A nanobody against a bacterial ribonuclease P protein

Our starting design is a nanobody that lies with its framework face against helices of the target, the protein component of bacterial ribonuclease P.

The target sequence is: MAGTGRFTKSDKLLSRAQFDAVFARKQSVGDRRLTLFFAPNQAGQPRLGLVVSTAFGNAVKRNLFKRRLREIFRRHRALLGAVDVIAMPARHGEARSAGHAELEQSWLALCVKASARGSN

The nanobody starts as: EVQLVESGGGLVQPGGSLRLSCAASGFTFSSYLMSWVRQAPGKGLEWVSYISSNGGTINYADSVKGRFTISRDNSKNTLYLQMNSLRAEDTASYYCARMGKLPFAFAVWGQGTLVTVSS

Computed backbone of the complex, before any changes:
Amino acid sequence: MAGTGRFTKSDKLLSRAQFDAVFARKQSVGDRRLTLFFAPNQAGQPRLGLVVSTAFGNAVKRNLFKRRLREIFRRHRALLGAVDVIAMPARHGEARSAGHAELEQSWLALCVKASARGSN
Amino acid sequence: EVQLVESGGGLVQPGGSLRLSCAASGFTFSSYLMSWVRQAPGKGLEWVSYISSNGGTINYADSVKGRFTISRDNSKNTLYLQMNSLRAEDTASYYCARMGKLPFAFAVWGQGTLVTVSS
């Protein structure tokens, strides 16, 4: 699917089972803003799941976080293969005060960190 | 054997400039997205910049935008980072990384080159 609205249904995790499969891999990286979970997939393309609890903030704040992460995912798709990624605000840190640029730095640094763990 | 060798680091005063190079061998350099990352003493890894395989897409961390320029020369298998207007907070070991695609592609990186910005 292409065209307007570049974050489409094929770009996202849709079911509880898909989320559970990613969490079951127990492969995660985090910093003071963001936690990412990773699992290989059979969809042939990267997919994003977002988990933002009500403890993070009201609906406006949660939706802003989600919107920023979707844009970051789309912008940096070149770093991702056939992988499912779940993104969550970090529990004990600066996630609530992080703007787009800070979240983007976290995303990119964490993708590099995840790659480095595998190089061992 | 895949190798990435960074060079060009050193001691420089604030406001100064350095040009880092990364010589790549053992793989098809022109097929890979390349990145610069850095690590300050006692701190976590910070992404600095990446450049796509053909150079068509370039991105920078906000902390270096307007001061740093990433480039590549695919005919020489070399990645560059031009660093201008250096600040004390730029002090770090700088690493060149060949980026694959997660989850099956693991970054390969060199041993790093130290940049110290001090008056």

Numbering runs sequentially along each chain, not by an antibody scheme. The binder's V37, L45 and W109 gather around target V112, its Y50 hydrogen-bonds to target H76, and its L33 and M99 touch target L79. From the CDR3 loop, L102 reaches among target F38, L80, C111, A114 and S115, while its backbone hydrogen-bonds to those of target L79 and G81. All the structures and binding changes we will discuss are computed, not measured.

We begin with the binder replacement F104L, which leaves predicted binding about the same. The phenylalanine rests on target P40, whereas leucine finds no steady partner, so that contact seems dispensable here. The starting design remains the running best.

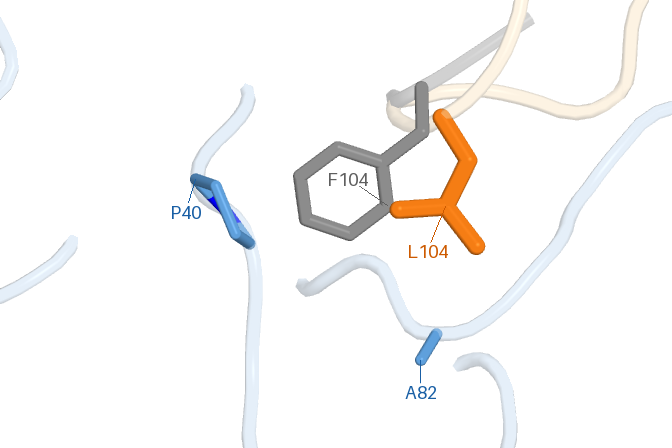
F104L near target P40 and A82, with the old side chain gray, the new one orange and target residues blue. These views use one predicted model apiece and draw its polar contacts as dashes; the description keeps to bonds found in a majority of the models.

With L102I/P103I, predicted binding is reduced. Originally the leucine fills its hydrophobic pocket and the proline meets target P40 and V83. The candidate cannot be placed reliably; losing proline's rigidity may unsettle the loop, but this pair alone cannot separate the two effects.

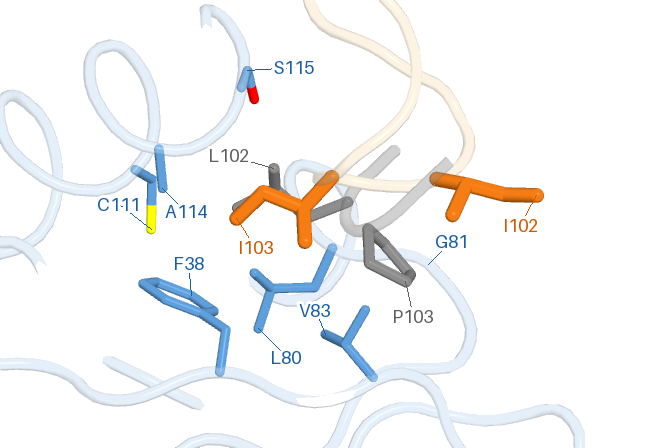
L102I/P103I with target F38, L80, V83 and A114.

The candidate L33R/Y50R reduces predicted binding sharply. In the running best, L33 covers target L79, and Y50 lies against target H76 and L108. No dependable pose emerges, but two added positive charges plausibly suit this largely nonpolar patch poorly.

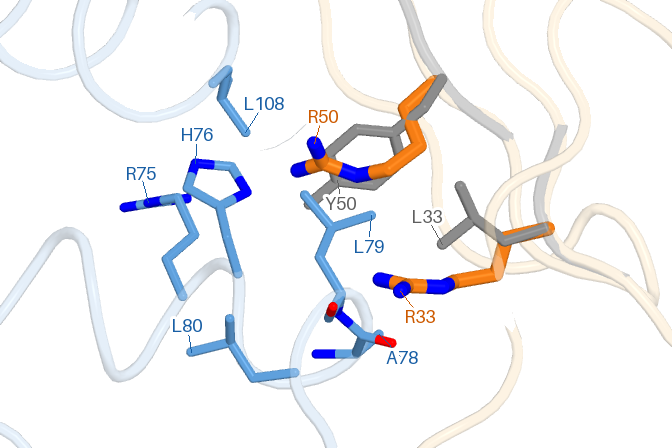
L33R/Y50R laid onto the earlier design's pose, near target R75, H76, L79 and L108.

Next comes A107S, and predicted binding is essentially unchanged. Alanine only grazes target S115; serine hydrogen-bonds to its backbone and also meets target A116. However, the pose shifts and binder K101 leaves target L79, L80 and G81, so gains and losses may cancel.

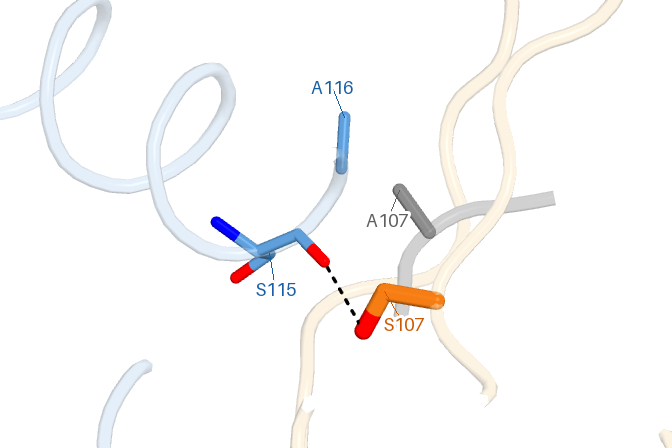
A107S beside target S115 and A116.

For A105V, predicted binding stays about level. Alanine hardly reaches target S115, and valine hardly reaches target G118, so the extra bulk finds little use. The binder shifts, bringing its M99 onto target C111 but losing the backbone bond from its L102 to target L79.

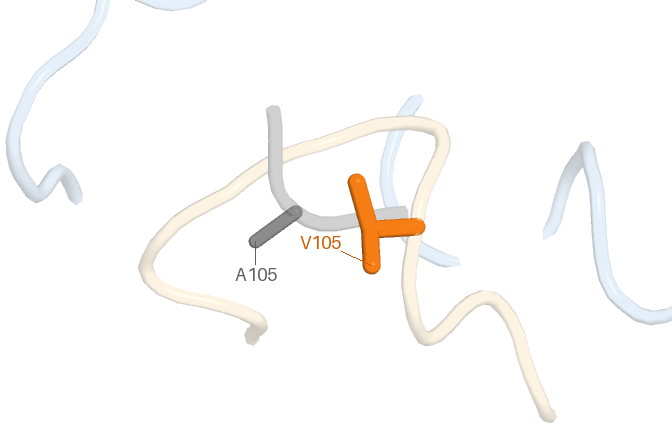
A105V, with the old binder laid onto the new pose.

L102I by itself makes little difference to predicted binding. Isoleucine, the same size but branched nearer the backbone, trades leucine's contacts for target V83. In the shifted pose, binder K101 makes a backbone bond to target G81, perhaps compensating. The earlier double replacement therefore probably suffers from P103I or from the combination.

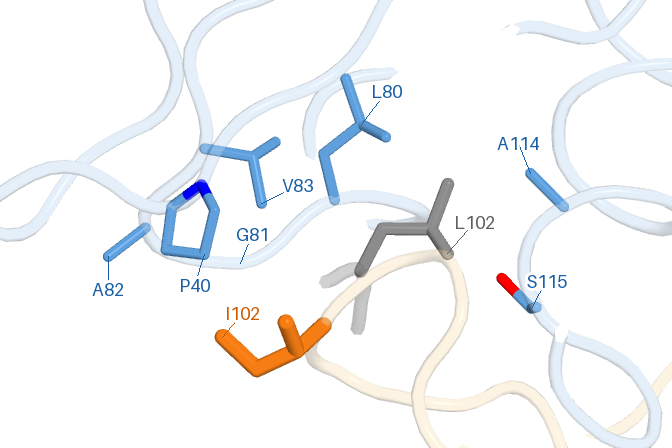
L102I among target L80, G81, V83 and A114.

Trimming the same residue with L102A reduces predicted binding. The modelled placement is uncertain, but a methyl group presumably cannot fill the space leucine occupies between target F38, L80 and A114.

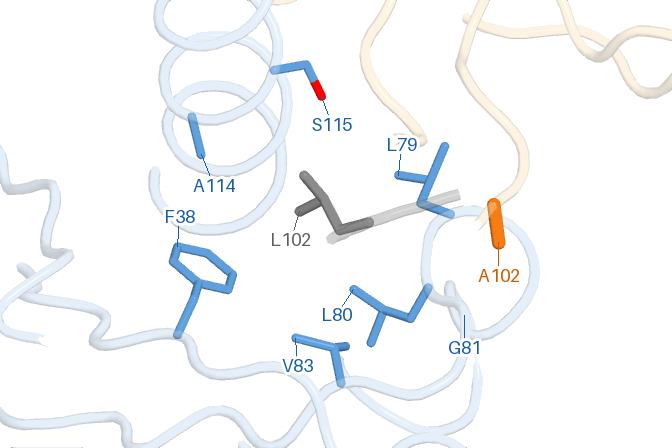
L102A laid onto the earlier design's pose, near target F38, L80 and A114.

Now take F104Y/F106K, where predicted binding is improved. Tyrosine keeps the ring contact with target P40. At binder position 106, a phenylalanine skimming target S115 becomes a lysine brushing S115, A116, G118 and S119. More polar side chains may suit this edge, though neither replacement can claim the credit alone. Both are carried forward in the new running best.

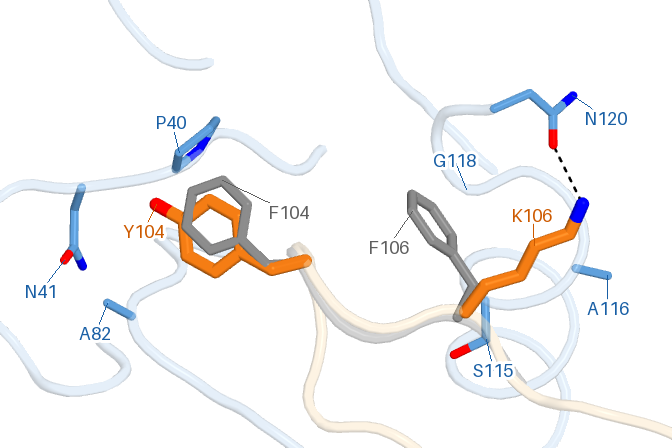
F104Y/F106K with target P40, S115, A116 and G118.

On this background, A107N leaves predicted binding much as it was. Alanine already rests against target S115. Asparagine adds a hydrogen bond to it, but binder L102 loses touch with that serine, and binder E46 with target Q105, possibly offsetting the gain.

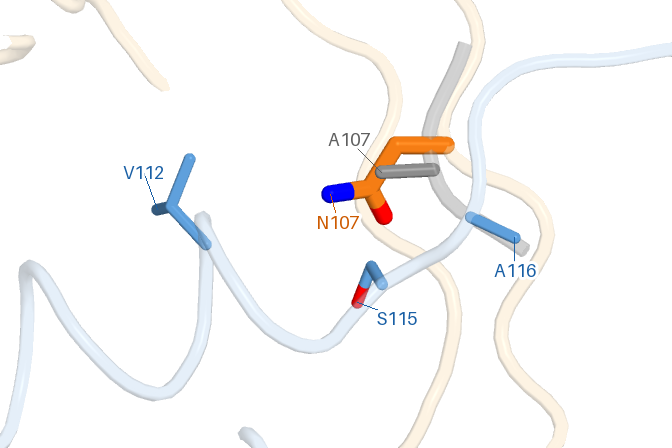
A107N near target V112, S115 and A116.

Predicted binding is also about unchanged with A107S. Serine keeps alanine's contact with target S115 and adds hydrogen bonding through both backbone and side chain, while binder Y50 leaves target L79. Such bonds may do little more than replace bonds to water. Alanine stays in the running best.

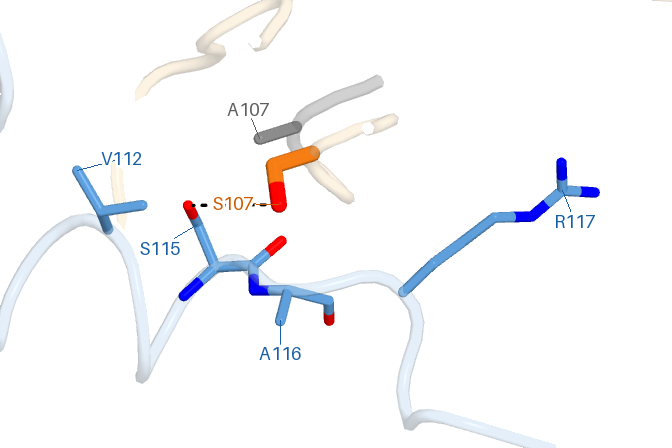
A107S near target V112, S115, A116 and R117.

The replacement K101A reduces predicted binding. Lysine lies along target L80 and G81, whereas alanine scarcely reaches that stretch, and binder L102 loses its backbone bond to target L79. The long side chain may help seat the loop.

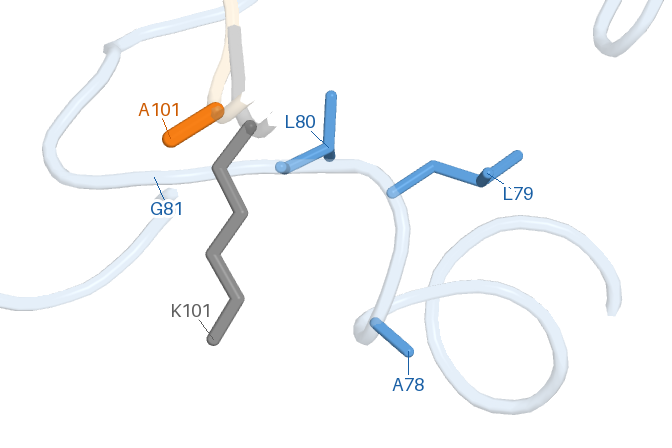
K101A beside target A78, L79, L80 and G81.

With M99K, predicted binding falls steeply. Methionine sits against target V112, and the lysine candidate has no trustworthy pose to compare. A likely explanation is the cost of burying a charge against a hydrophobic helix face.

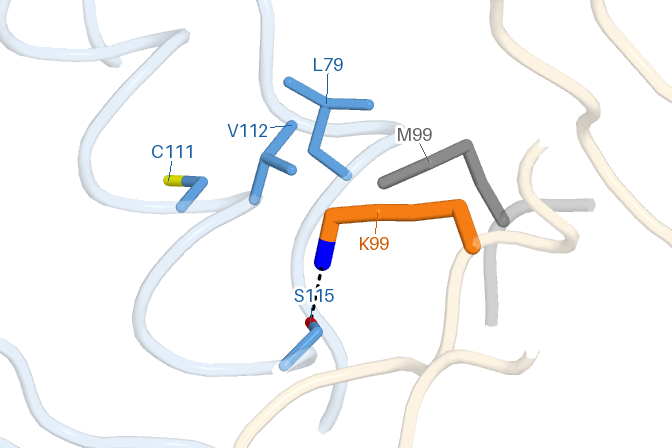
M99K with target L79, C111, V112 and S115.

Turning to L102F, we find predicted binding improved. Phenylalanine preserves the backbone bonds to target L79 and G81 and the contacts with L80 and A114, while exchanging target C111 and S115 for F38 and V83. The larger ring probably fills the pocket better, with an aromatic neighbour to lean on. This candidate becomes the running best.

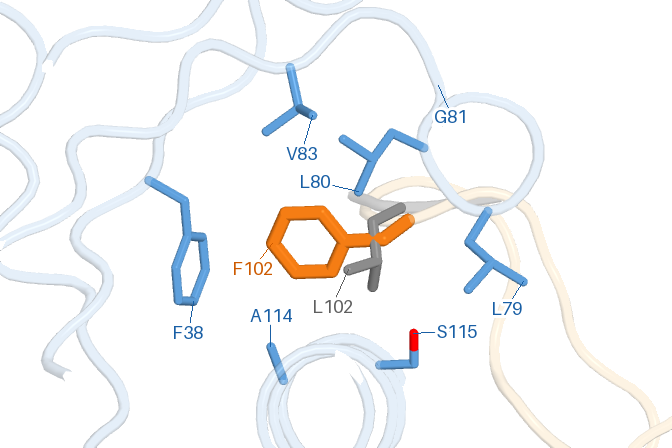
L102F among target F38, L80, V83 and A114.

F102T/A107P greatly reduces predicted binding. It removes the ring from the pocket and puts proline where alanine meets target S115. Threonine is small and polar, and proline constrains the backbone, so either could hurt; there is no reliable pose to help us decide.

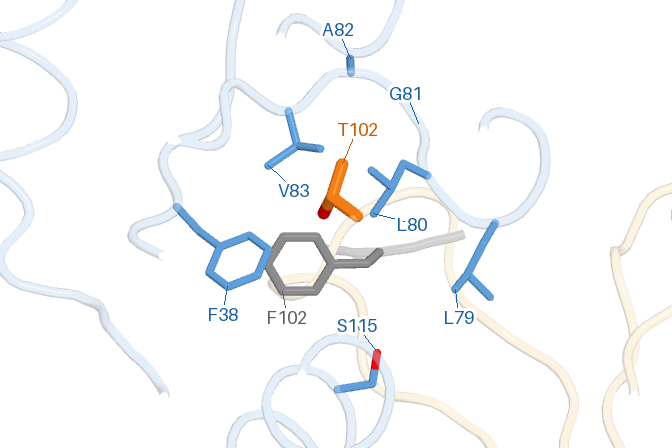
F102T with target F38, L80, V83 and S115.

For G100K/F102Y, the reduction in predicted binding is large. Lysine, like the glycine before it, only skims target L79. Tyrosine still meets target F38, V83 and A114, but loses L80 and the backbone bond to L79. The pocket may resist a hydroxyl, or the loop may need glycine's flexibility.

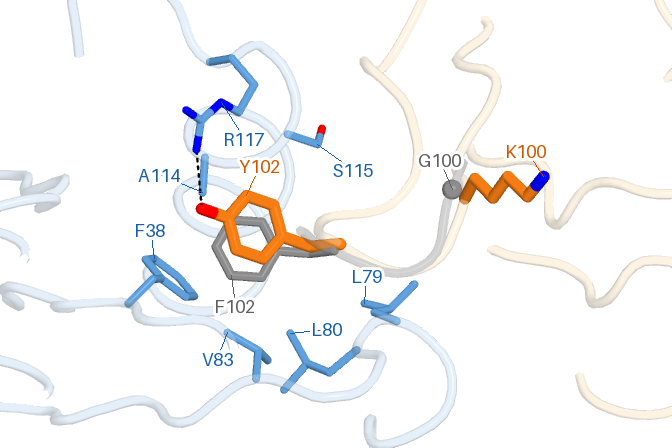
G100K/F102Y near target F38, L79, L80 and V83.

Under K101N, predicted binding is reduced. Asparagine keeps lysine's contact with target G81 but not L80, and binder F102 loses its backbone bond to target L79. This echoes the alanine result and suggests that length matters. That bond alone is probably not the explanation, since A105V loses it without a clear cost.

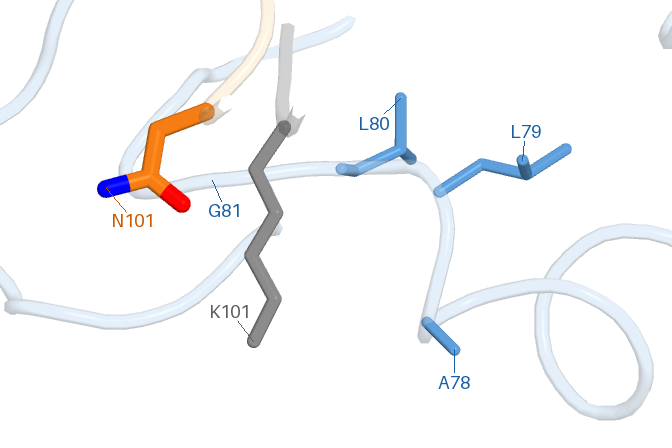
K101N beside target A78, L79, L80 and G81.

The single replacement F102V strongly reduces predicted binding. Valine retains the backbone bonds and touches target F38, L80 and C111, but misses V83 and A114, which the ring reaches. Backbone pairing apparently cannot make up for lost hydrophobic bulk.

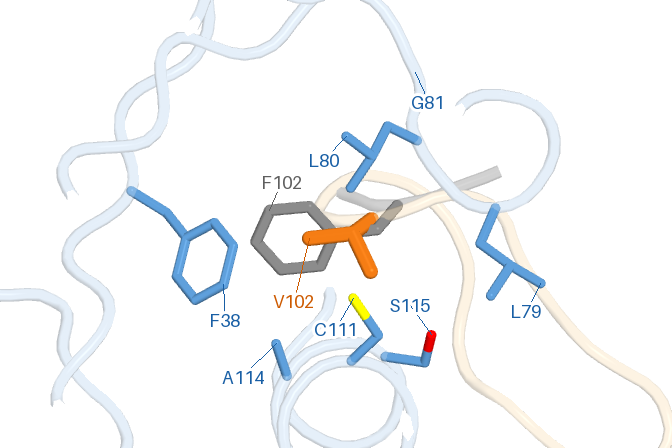
F102V among target F38, L80, C111 and A114.

A107N, now with F102 in place, improves predicted binding and is carried forward. Asparagine keeps alanine's contact with target S115 and hydrogen-bonds to the backbone of target V112, while binder K101 gains a bond to the backbone of target A78. Earlier, this replacement bonds to S115 with no benefit, so its value seems to depend on how the surrounding loop sits.

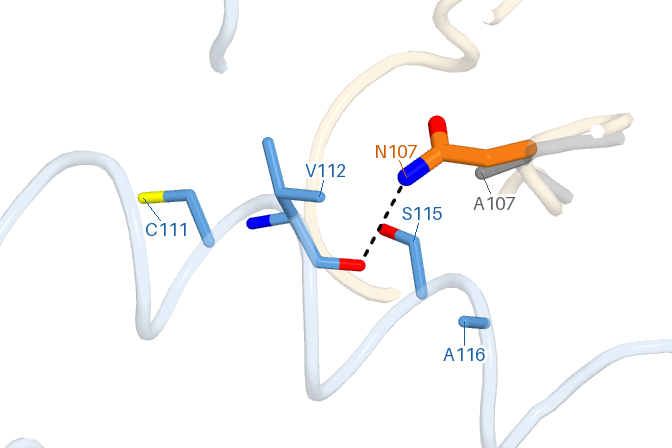
A107N with target C111, V112, S115 and A116.

The best design overall is thus L102F/F104Y/F106K/A107N, with predicted binding greatly improved over the start.

Its sequence is: EVQLVESGGGLVQPGGSLRLSCAASGFTFSSYLMSWVRQAPGKGLEWVSYISSNGGTINYADSVKGRFTISRDNSKNTLYLQMNSLRAEDTASYYCARMGKFPYAKNVWGQGTLVTVSS

In its interface, modelled with moderate confidence, binder Y104 hydrogen-bonds to target Q27, and binder K106 to the backbone of target G118. Some like charges remain close: binder D62 near target E104, and binder K65 near target R75.

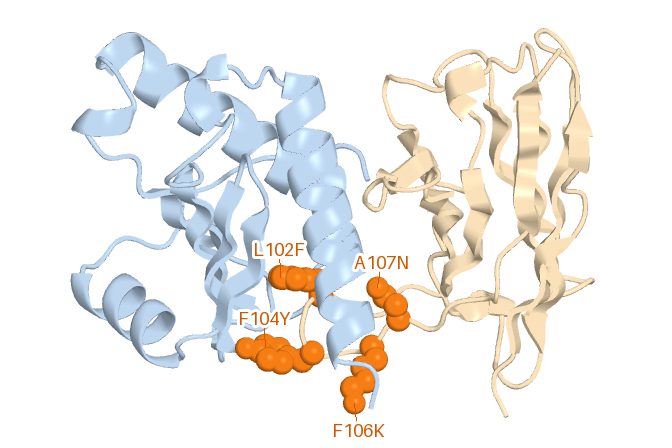
The whole final complex, with the target pale blue, the binder pale orange and side chains that differ from the start as orange spheres.

So what does this target want? The predictions favor a large hydrophobic side chain at binder position 102, with phenylalanine the best of those tried, lodged among target F38, L80 and A114 while its backbone pairs with target L79 and G81. Around it, they favor the long lysine at 101 and, more tentatively, glycine at 100 and proline at 103. Against the target's helices, they support keeping the binder's uncharged M99, along with L33 and Y50. At the edge, they favor binder Y104 and K106 as a pair, and the hydrogen-bonding N107 once F102 is present. They argue against small residues at 102, shorter ones at 101, and positive charge at 99 or at 33 and 50 together.